Researcher: The target is mycothiol acetyltransferase from Microbacteriaceae: MTASAAPQTLVIRIAMADDYDLAGQVTEEAYSSSYSELSPAYLRSLRDVATRVESGDVWVAEDAAGAIIGTVWVPRPGERLSELALEGELDFRQLAVAPSARGRGIGEALTRHVIALAVERGIERVVMNSGPEMVGAHALYAKLGFRRLPEREHRIEVEPGRFLDLLAFGLDL

The starting minibinder is: MARSREEVIARFVERHPERREELEAFLERYRGTGNVEEIKRGVRRFLAGVPDPEAAKALYRALLARLLQFSFFA

Predicted structure:
Amino acid sequence: MTASAAPQTLVIRIAMADDYDLAGQVTEEAYSSSYSELSPAYLRSLRDVATRVESGDVWVAEDAAGAIIGTVWVPRPGERLSELALEGELDFRQLAVAPSARGRGIGEALTRHVIALAVERGIERVVMNSGPEMVGAHALYAKLGFRRLPEREHRIEVEPGRFLDLLAFGLDL
Amino acid sequence: MARSREEVIARFVERHPERREELEAFLERYRGTGNVEEIKRGVRRFLAGVPDPEAAKALYRALLARLLQFSFFA
């Protein structure tokens, strides 16, 4: 088992138009390679970064070679991405790490970035929903101090007759 | 009148130069800490001697945000 290398240079920045196709590919690849319960329509939507930037900021993680290896969707100040976020809360969605870049702390770096944005904006709690198969993300959230919010969890129908229990997590700031 | 976290930290050191070394040691001790609740407790302990509630609140946010963003630059 190879130990992790020395700390790597990583740039986290807002996606520009030239990044949208690559960020979308990373998102779709990360989700389709890891999760079996997502609908085809949802998987297709993951590539559409251009639509997402109309109602939020898409942040990308860029390595030293300039490759986009991770992404996350975050609301602009005063806005929310979904009805999950209540007053004083900030949600985020579609945290993704390229399969080739897994195990290098990229998901943690992106999540810490979102938390820092929330802190600077005076947010009281960071929240998100997560699918039941997203066990790697659940482990990351627990490591960072997020807790389950059972009162925010609900069941959704992803296709006729097929249901998915959405988990919810929160971190008080 | 929001100040950047760098400005907030700089103002703290200007007003409390005797705590500069303590601040530097605090930041180094918590560099790379993963659990946010541990970071929050550390920041609150560091701020225990800050008398102005608004200055303490601003510094809380500045220090917490700074420590959250150190993970890939250390």
């Amino acid at each position: 088992m190879t130990a992790s290398a020395a700390p790597q240079t990583l740039v986290i920045r807002i996606a520009m138009a030239d990044d949208y196709d690559l960020a979308g590919q990373v998102t779709e690849e990360a989700y389709s390679s890891s999760y079996s319960e997502l609908s085809p329509a949802y998987l297709r939507s993951l590539r559409d970064v251009a639509t997402r930037v109309e109602s939020g900021d898409v942040w990308v993680a860029e390595d030293a070679a300039g490759a986009i290896i991770g992404t996350v969707w975050v609301p602009r100040p005063g806005e929310r991405l979904s009805e999950l976020a209540l007053e004083g809360e900030l949600d985020f969605r579609q945290l993704a790490v390229a399969p080739s870049a897994r195990g290098r702390g990229i998901g943690e770096a992106l999540t810490r970035h979102v938390i820092a944005l929330a802190v600077e904006r005076g947010i009281e709690r960071v929240v998100m929903n997560s699918g039941p198969e997203m066990v790697g993300a659940h482990a990351l959230y627990a490591k960072l101090g997020f807790r389950r919010l059972p009162e925010r969890e609900h069941r959704i129908e992803v296709e006729p007759g097929r249901f998915l229990d959405l988990l919810a997590f929160g971190l008080d700031l | 009148m929001a100040r950047s976290r760098e400005e907030v930290i700089a103002r703290f050191v200007e007003r409390h130069p005797e705590r500069r070394e303590e601040l530097e040691a605090f930041l180094e001790r918590y560099r790379g800490t993963g659990n946010v609740e541990e970071i929050k407790r550390g920041v609150r302990r560091f701020l225990a001697g800050v008398p102005d509630p608004e200055a303490a609140k601003a510094l809380y946010r500045a220090l917490l945000a700074r420590l959250l963003q150190f993970s890939f630059f250390a």

Modeller: Every structure and binding outcome here comes from prediction, and none has been measured.

Researcher: The first round is p.Ser71Pro. The binder's loop serine rests against target Arg112 and hydrogen-bonds to it. What happens?

Modeller: Predicted affinity is higher, so this becomes the parent, the design the next swap builds on. Pro71 has no lasting contact with the target, so contacts don't explain the gain. Proline may stiffen the tail after helix 4.

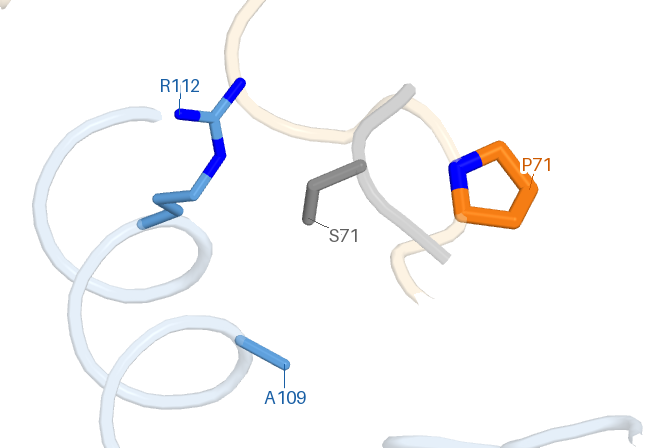
The p.Ser71Pro swap, with the old side chain gray, the new one orange, and target Ala109 and Arg112 blue. Throughout, dashed lines are the polar contacts of just the one model drawn; the discussion ignores those that don't recur across predictions.

Researcher: What about p.Phe73Ser? That tail phenylalanine only grazes target Gln8, Leu10 and Arg104.

Modeller: The swap is expected to help and is kept. Ser73 has no steady target partner. A small polar residue may suit this spot better than a hydrophobic ring with little to lie against.

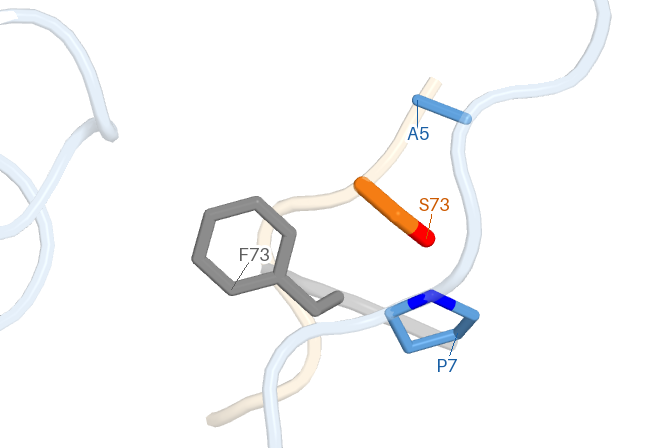
The p.Phe73Ser swap with target Ala5 and Pro7, the old binder overlaid on the new pose.

Researcher: The binder's terminal alanine has no regular contact with the target. How does p.Ala74Lys fare?

Modeller: Predicted affinity is about the same, and the parent stays. Lysine finds no partner either, which probably leaves its charge little to contribute.

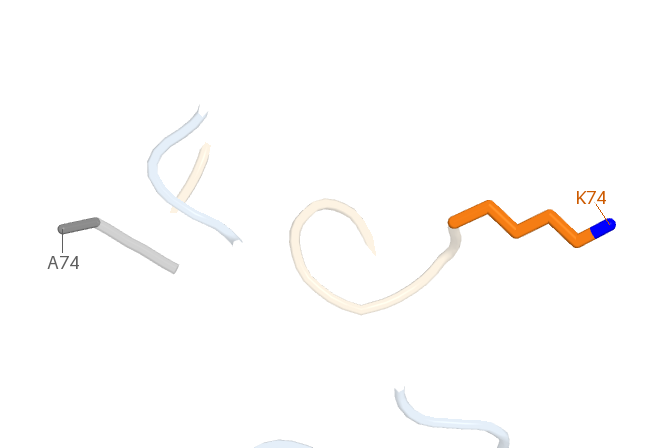
The p.Ala74Lys swap, the old binder overlaid on the new pose, with no target residue near enough to draw.

Researcher: Next is p.Gly34Ala, in the loop before helix 3. The glycine brushes target Glu108, Arg112, Lys143 and Leu144.

Modeller: The predicted effect is positive, and Ala34 joins the parent. It sits against target Lys143, while binder Phe72 gains contact with target Arg112. The added methyl group plausibly fills a little space and restrains the loop.

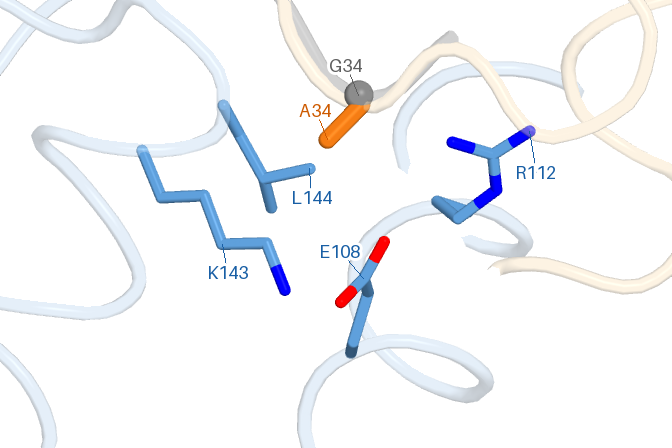
The p.Gly34Ala swap with target Glu108, Arg112, Lys143 and Leu144.

Researcher: In helix 3, binder Lys40 hydrogen-bonds to the backbone of target Asp172 and lies against Leu173. What does p.Lys40His do?

Modeller: Predicted affinity is far lower, so lysine stays. The binder can't be placed reliably, leaving the new contacts unknown. Histidine is shorter and mostly uncharged, so it probably can't reproduce lysine's reach to that backbone.

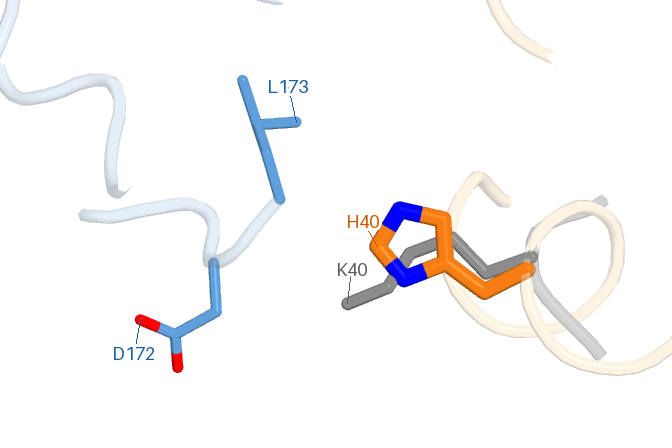
The p.Lys40His swap with target Asp172 and Leu173.

Researcher: Then comes p.Leu64Pro + p.Leu68Val + p.Phe70Val + p.Ser73Thr. In binder helix 4, Leu64 touches target Val119, while Leu68 meets target Ile115 and Ala116 and makes a backbone hydrogen bond to Arg112. The tail's Phe70 and Ser73 have no steady target partners.

Modeller: This set is expected to hurt badly and is dropped. No trustworthy bound arrangement emerges. Proline may break helix 4, and the shorter valine at 68 may loosen its hydrophobic fit, but no single swap can be blamed.

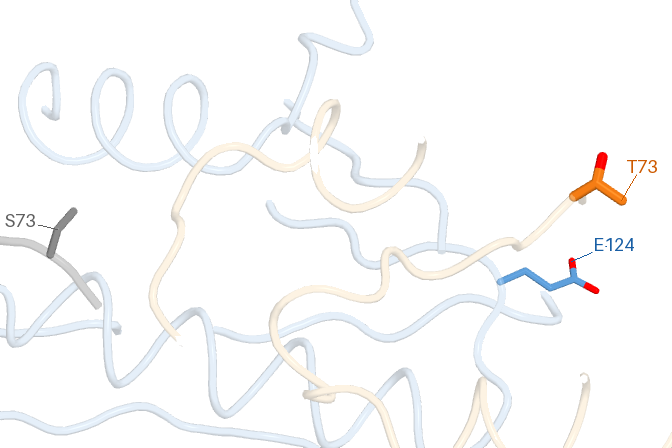
The p.Ser73Thr swap with target Glu124, the variant overlaid on the earlier design's pose.

Researcher: What of p.Ala74Tyr, at the terminal alanine that lacks a target partner?

Modeller: The predicted effect is neutral, and the parent is unchanged. Tyr74 leans on target Gln8, while binder Phe72 trades target Arg112 for Leu10. The gains and the loss may cancel.

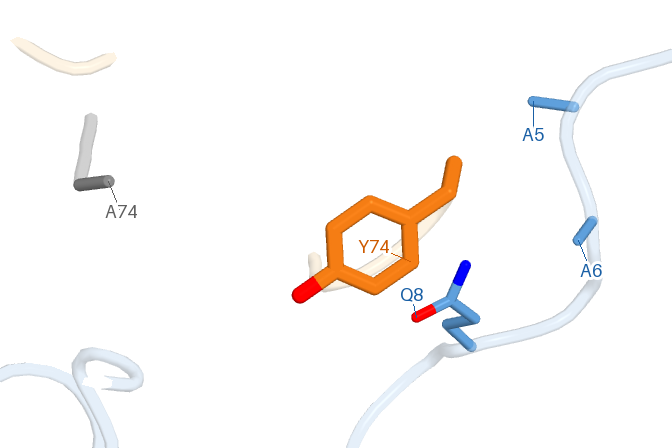
The p.Ala74Tyr swap with target Ala5, Ala6 and Gln8, the old binder overlaid on the new pose.

Researcher: In the binder's tail, Phe72 lies across target Gly105, Glu108, Ala109 and Arg112. How does p.Phe72Lys compare?

Modeller: Predicted affinity holds roughly level, so phenylalanine remains. Lys72 forms a salt bridge with target Glu108 but sits near the positive charge of target Lys143, and binder Gln69 gains a hydrogen bond to target His113. Repulsion and lost ring packing may offset the new polar contacts.

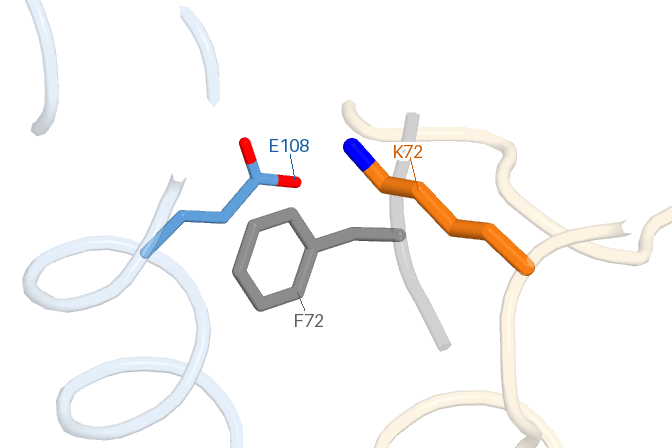
The p.Phe72Lys swap with target Glu108, the old binder overlaid on the new pose.

Researcher: The next round is p.Thr33Val + p.Glu54Ala + p.Gln69Val + p.Ala74Tyr. The loop's Thr33 makes a backbone hydrogen bond to target Arg112, and Gln69 in helix 4 touches target Ala116. Neither Glu54, also in helix 4, nor Ala74 holds a target contact.

Modeller: Together they are expected to help, and all are carried forward. Val33 keeps the backbone bond, and Ala54 still has no partner. Val69 only skims target Ala116, which binder Ala65 now presses against, and Tyr74 lightly brushes target Gly105 and Ala109. Helix 4 may settle more snugly, but the credit can't be assigned. The tyrosine alone makes no clear difference.

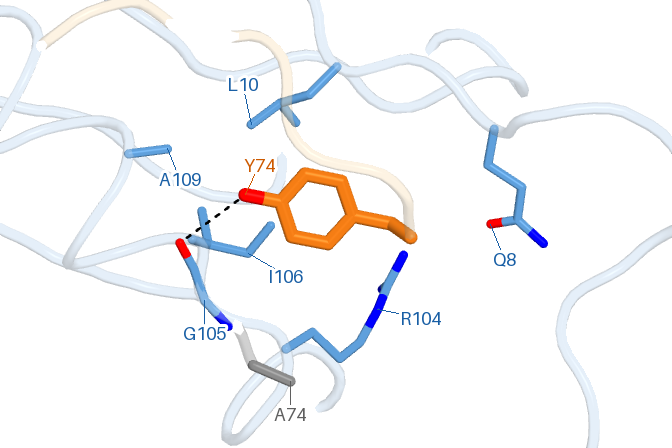
The p.Ala74Tyr swap with target Gln8, Leu10, Arg104, Gly105, Ile106 and Ala109, the old binder overlaid on the new pose.

Researcher: And p.Ala48Glu? That alanine in helix 3 has no persistent target contact.

Modeller: It is expected neither to help nor to hurt, and isn't kept. Glutamate also stays out of the interface, which likely explains the tolerance.

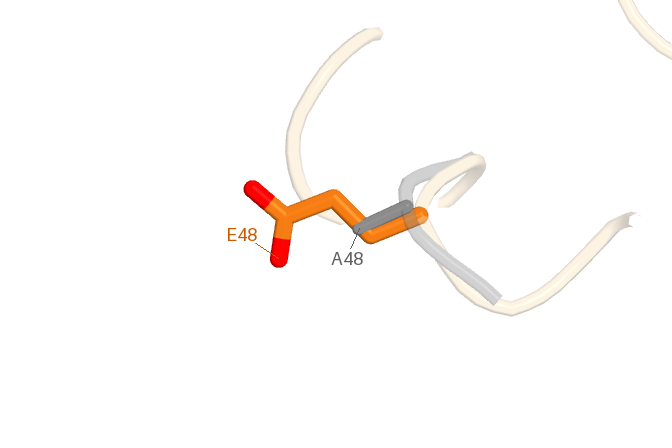
The p.Ala48Glu swap, with no target residue near enough to draw.

Researcher: The binder's loop residue Ala34 rests on target Lys143. What follows from p.Ala34Ser?

Modeller: There is little change in predicted affinity, so alanine stays. Serine keeps that contact and hydrogen-bonds to target Glu108, while binder Ala65 loses target Ala116. The new bond may only repay that loss and the cost of pulling polar groups from water.

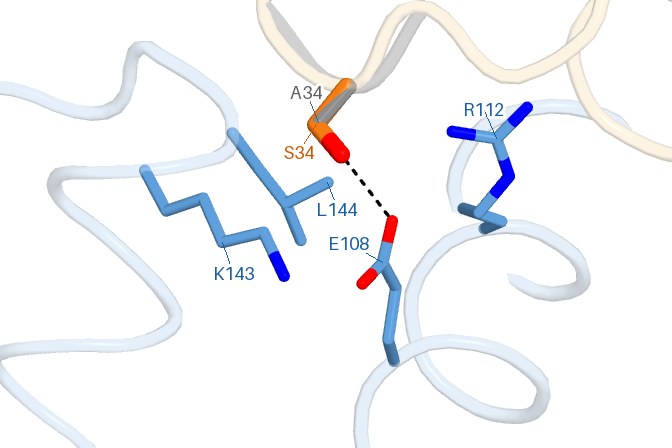
The p.Ala34Ser swap with target Glu108, Arg112, Lys143 and Leu144.

Researcher: Now take p.Ala34Trp + p.Lys40Ile + p.Arg61Asn + p.Phe72Gly. Ala34 meets target Lys143, and Lys40 engages target Asp172 and Leu173. Arg61 in helix 4 lies on target Val119, and Phe72 now rests on target Ala109.

Modeller: The predicted effect is strongly negative, and the parent stands. The binder's placement is too uncertain to read contacts. Isoleucine can't make lysine's side-chain hydrogen bond, tryptophan may crowd the loop, and asparagine and glycine offer less packing surface. Any of these could contribute.

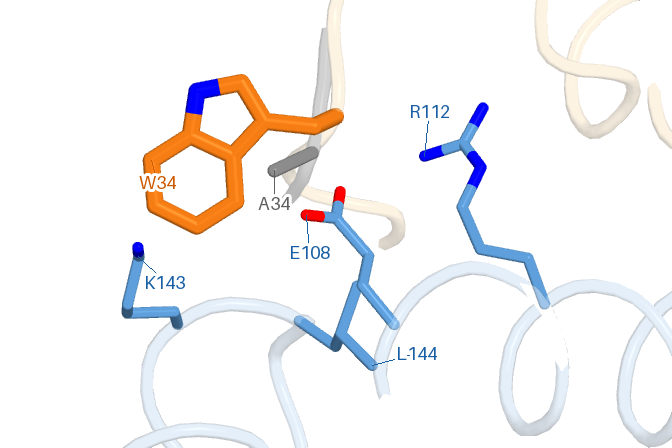
The p.Ala34Trp swap with target Glu108, Arg112, Lys143 and Leu144.

Researcher: How about p.Ala25Arg, in helix 2, where the alanine has no steady target partner?

Modeller: Predicted affinity is essentially unchanged, and the swap is left out. Arginine gains no contact, presumably because the target is too far away.

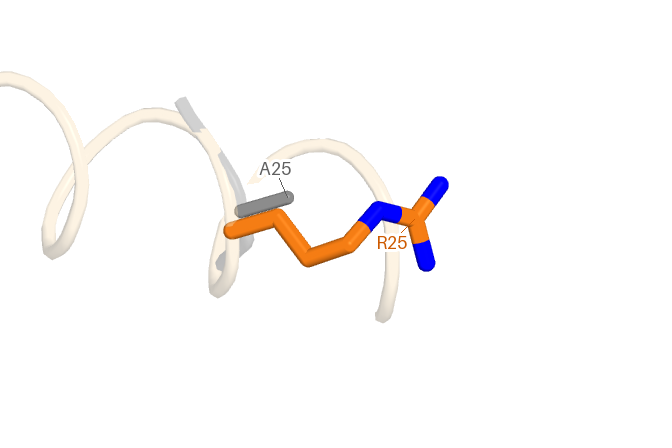
The p.Ala25Arg swap, with no target residue near enough to draw.

Researcher: Binder Val33 bonds to target Arg112 through the loop's backbone. What does p.Val33Ile bring?

Modeller: The predicted effect is about nil, so valine remains. Isoleucine preserves that hydrogen bond, which probably depends little on the side chain.

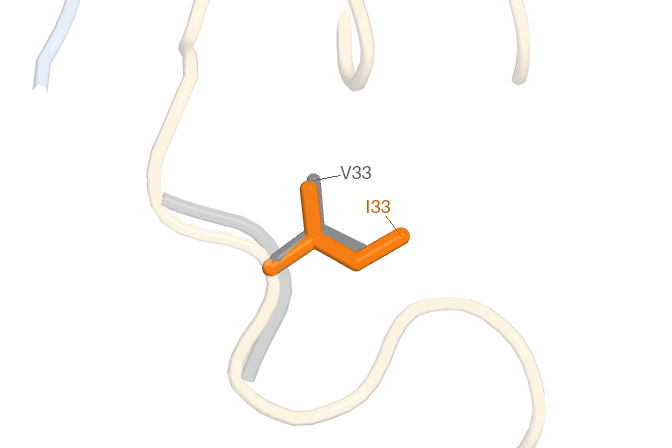
The p.Val33Ile swap, with no target residue near enough to draw.

Researcher: And p.Arg61Tyr, where the helix 4 arginine lies against target Val119?

Modeller: That is expected to hurt, and arginine stays. Tyr61 still touches target Val119, but binder Ala65 loses target Ala116. The rigid ring may shift the helix where flexible arginine fits.

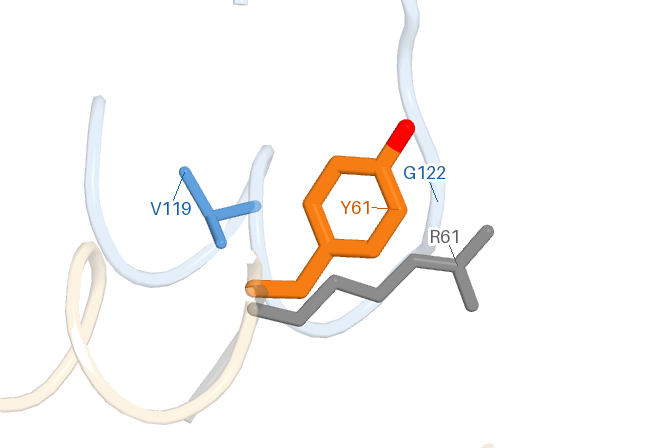
The p.Arg61Tyr swap with target Val119 and Gly122.

Researcher: Which design comes out best overall?

Modeller: It carries p.Thr33Val + p.Gly34Ala + p.Glu54Ala + p.Gln69Val + p.Ser71Pro + p.Phe73Ser + p.Ala74Tyr. Its predicted affinity is far higher than the starting design's, and its interface is modelled with confidence.

Its sequence is: MARSREEVIARFVERHPERREELEAFLERYRGVANVEEIKRGVRRFLAGVPDPAAAKALYRALLARLLVFPFSY

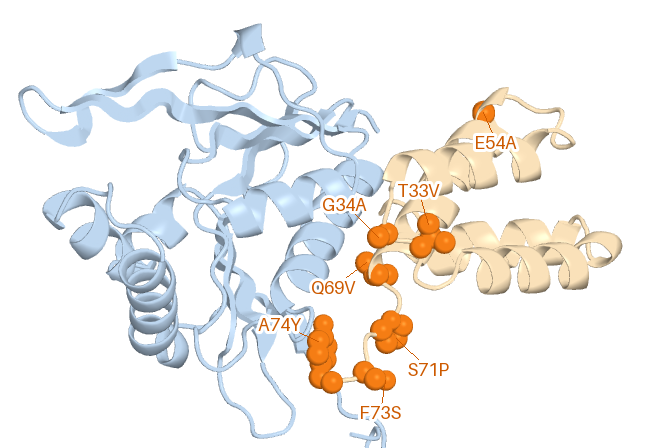
The whole final complex, target pale blue and binder pale orange, with side chains that differ from the start as orange spheres.

Researcher: What does this target want from a binder?

Modeller: The predictions favor a hydrophobic face on binder helix 4, with Leu64, Ala65 and Leu68 covering target Ile115, Ala116 and Val119, and arginine over tyrosine at 61. They also favor long, positive Lys40 reaching the backbone of target Asp172.

Backbone hydrogen bonds link binder positions 33, 67 and 68 to target Arg112, and binder Val36 to target Leu144. Val36 also rests on target Leu171, and binder Arg5 forms a salt bridge with target Glu120, though no round tests either residue. In the binder's loops, the predictions favor small alanine or serine at 34, proline at 71 and serine over phenylalanine at 73, while 72 accepts phenylalanine or lysine.

They argue against histidine at 40 and, less directly because those swaps come in groups, against proline within helix 4, a shorter side chain at 68 and bulk at 34. Adding charge at 25, 48 or 74 brings no predicted benefit.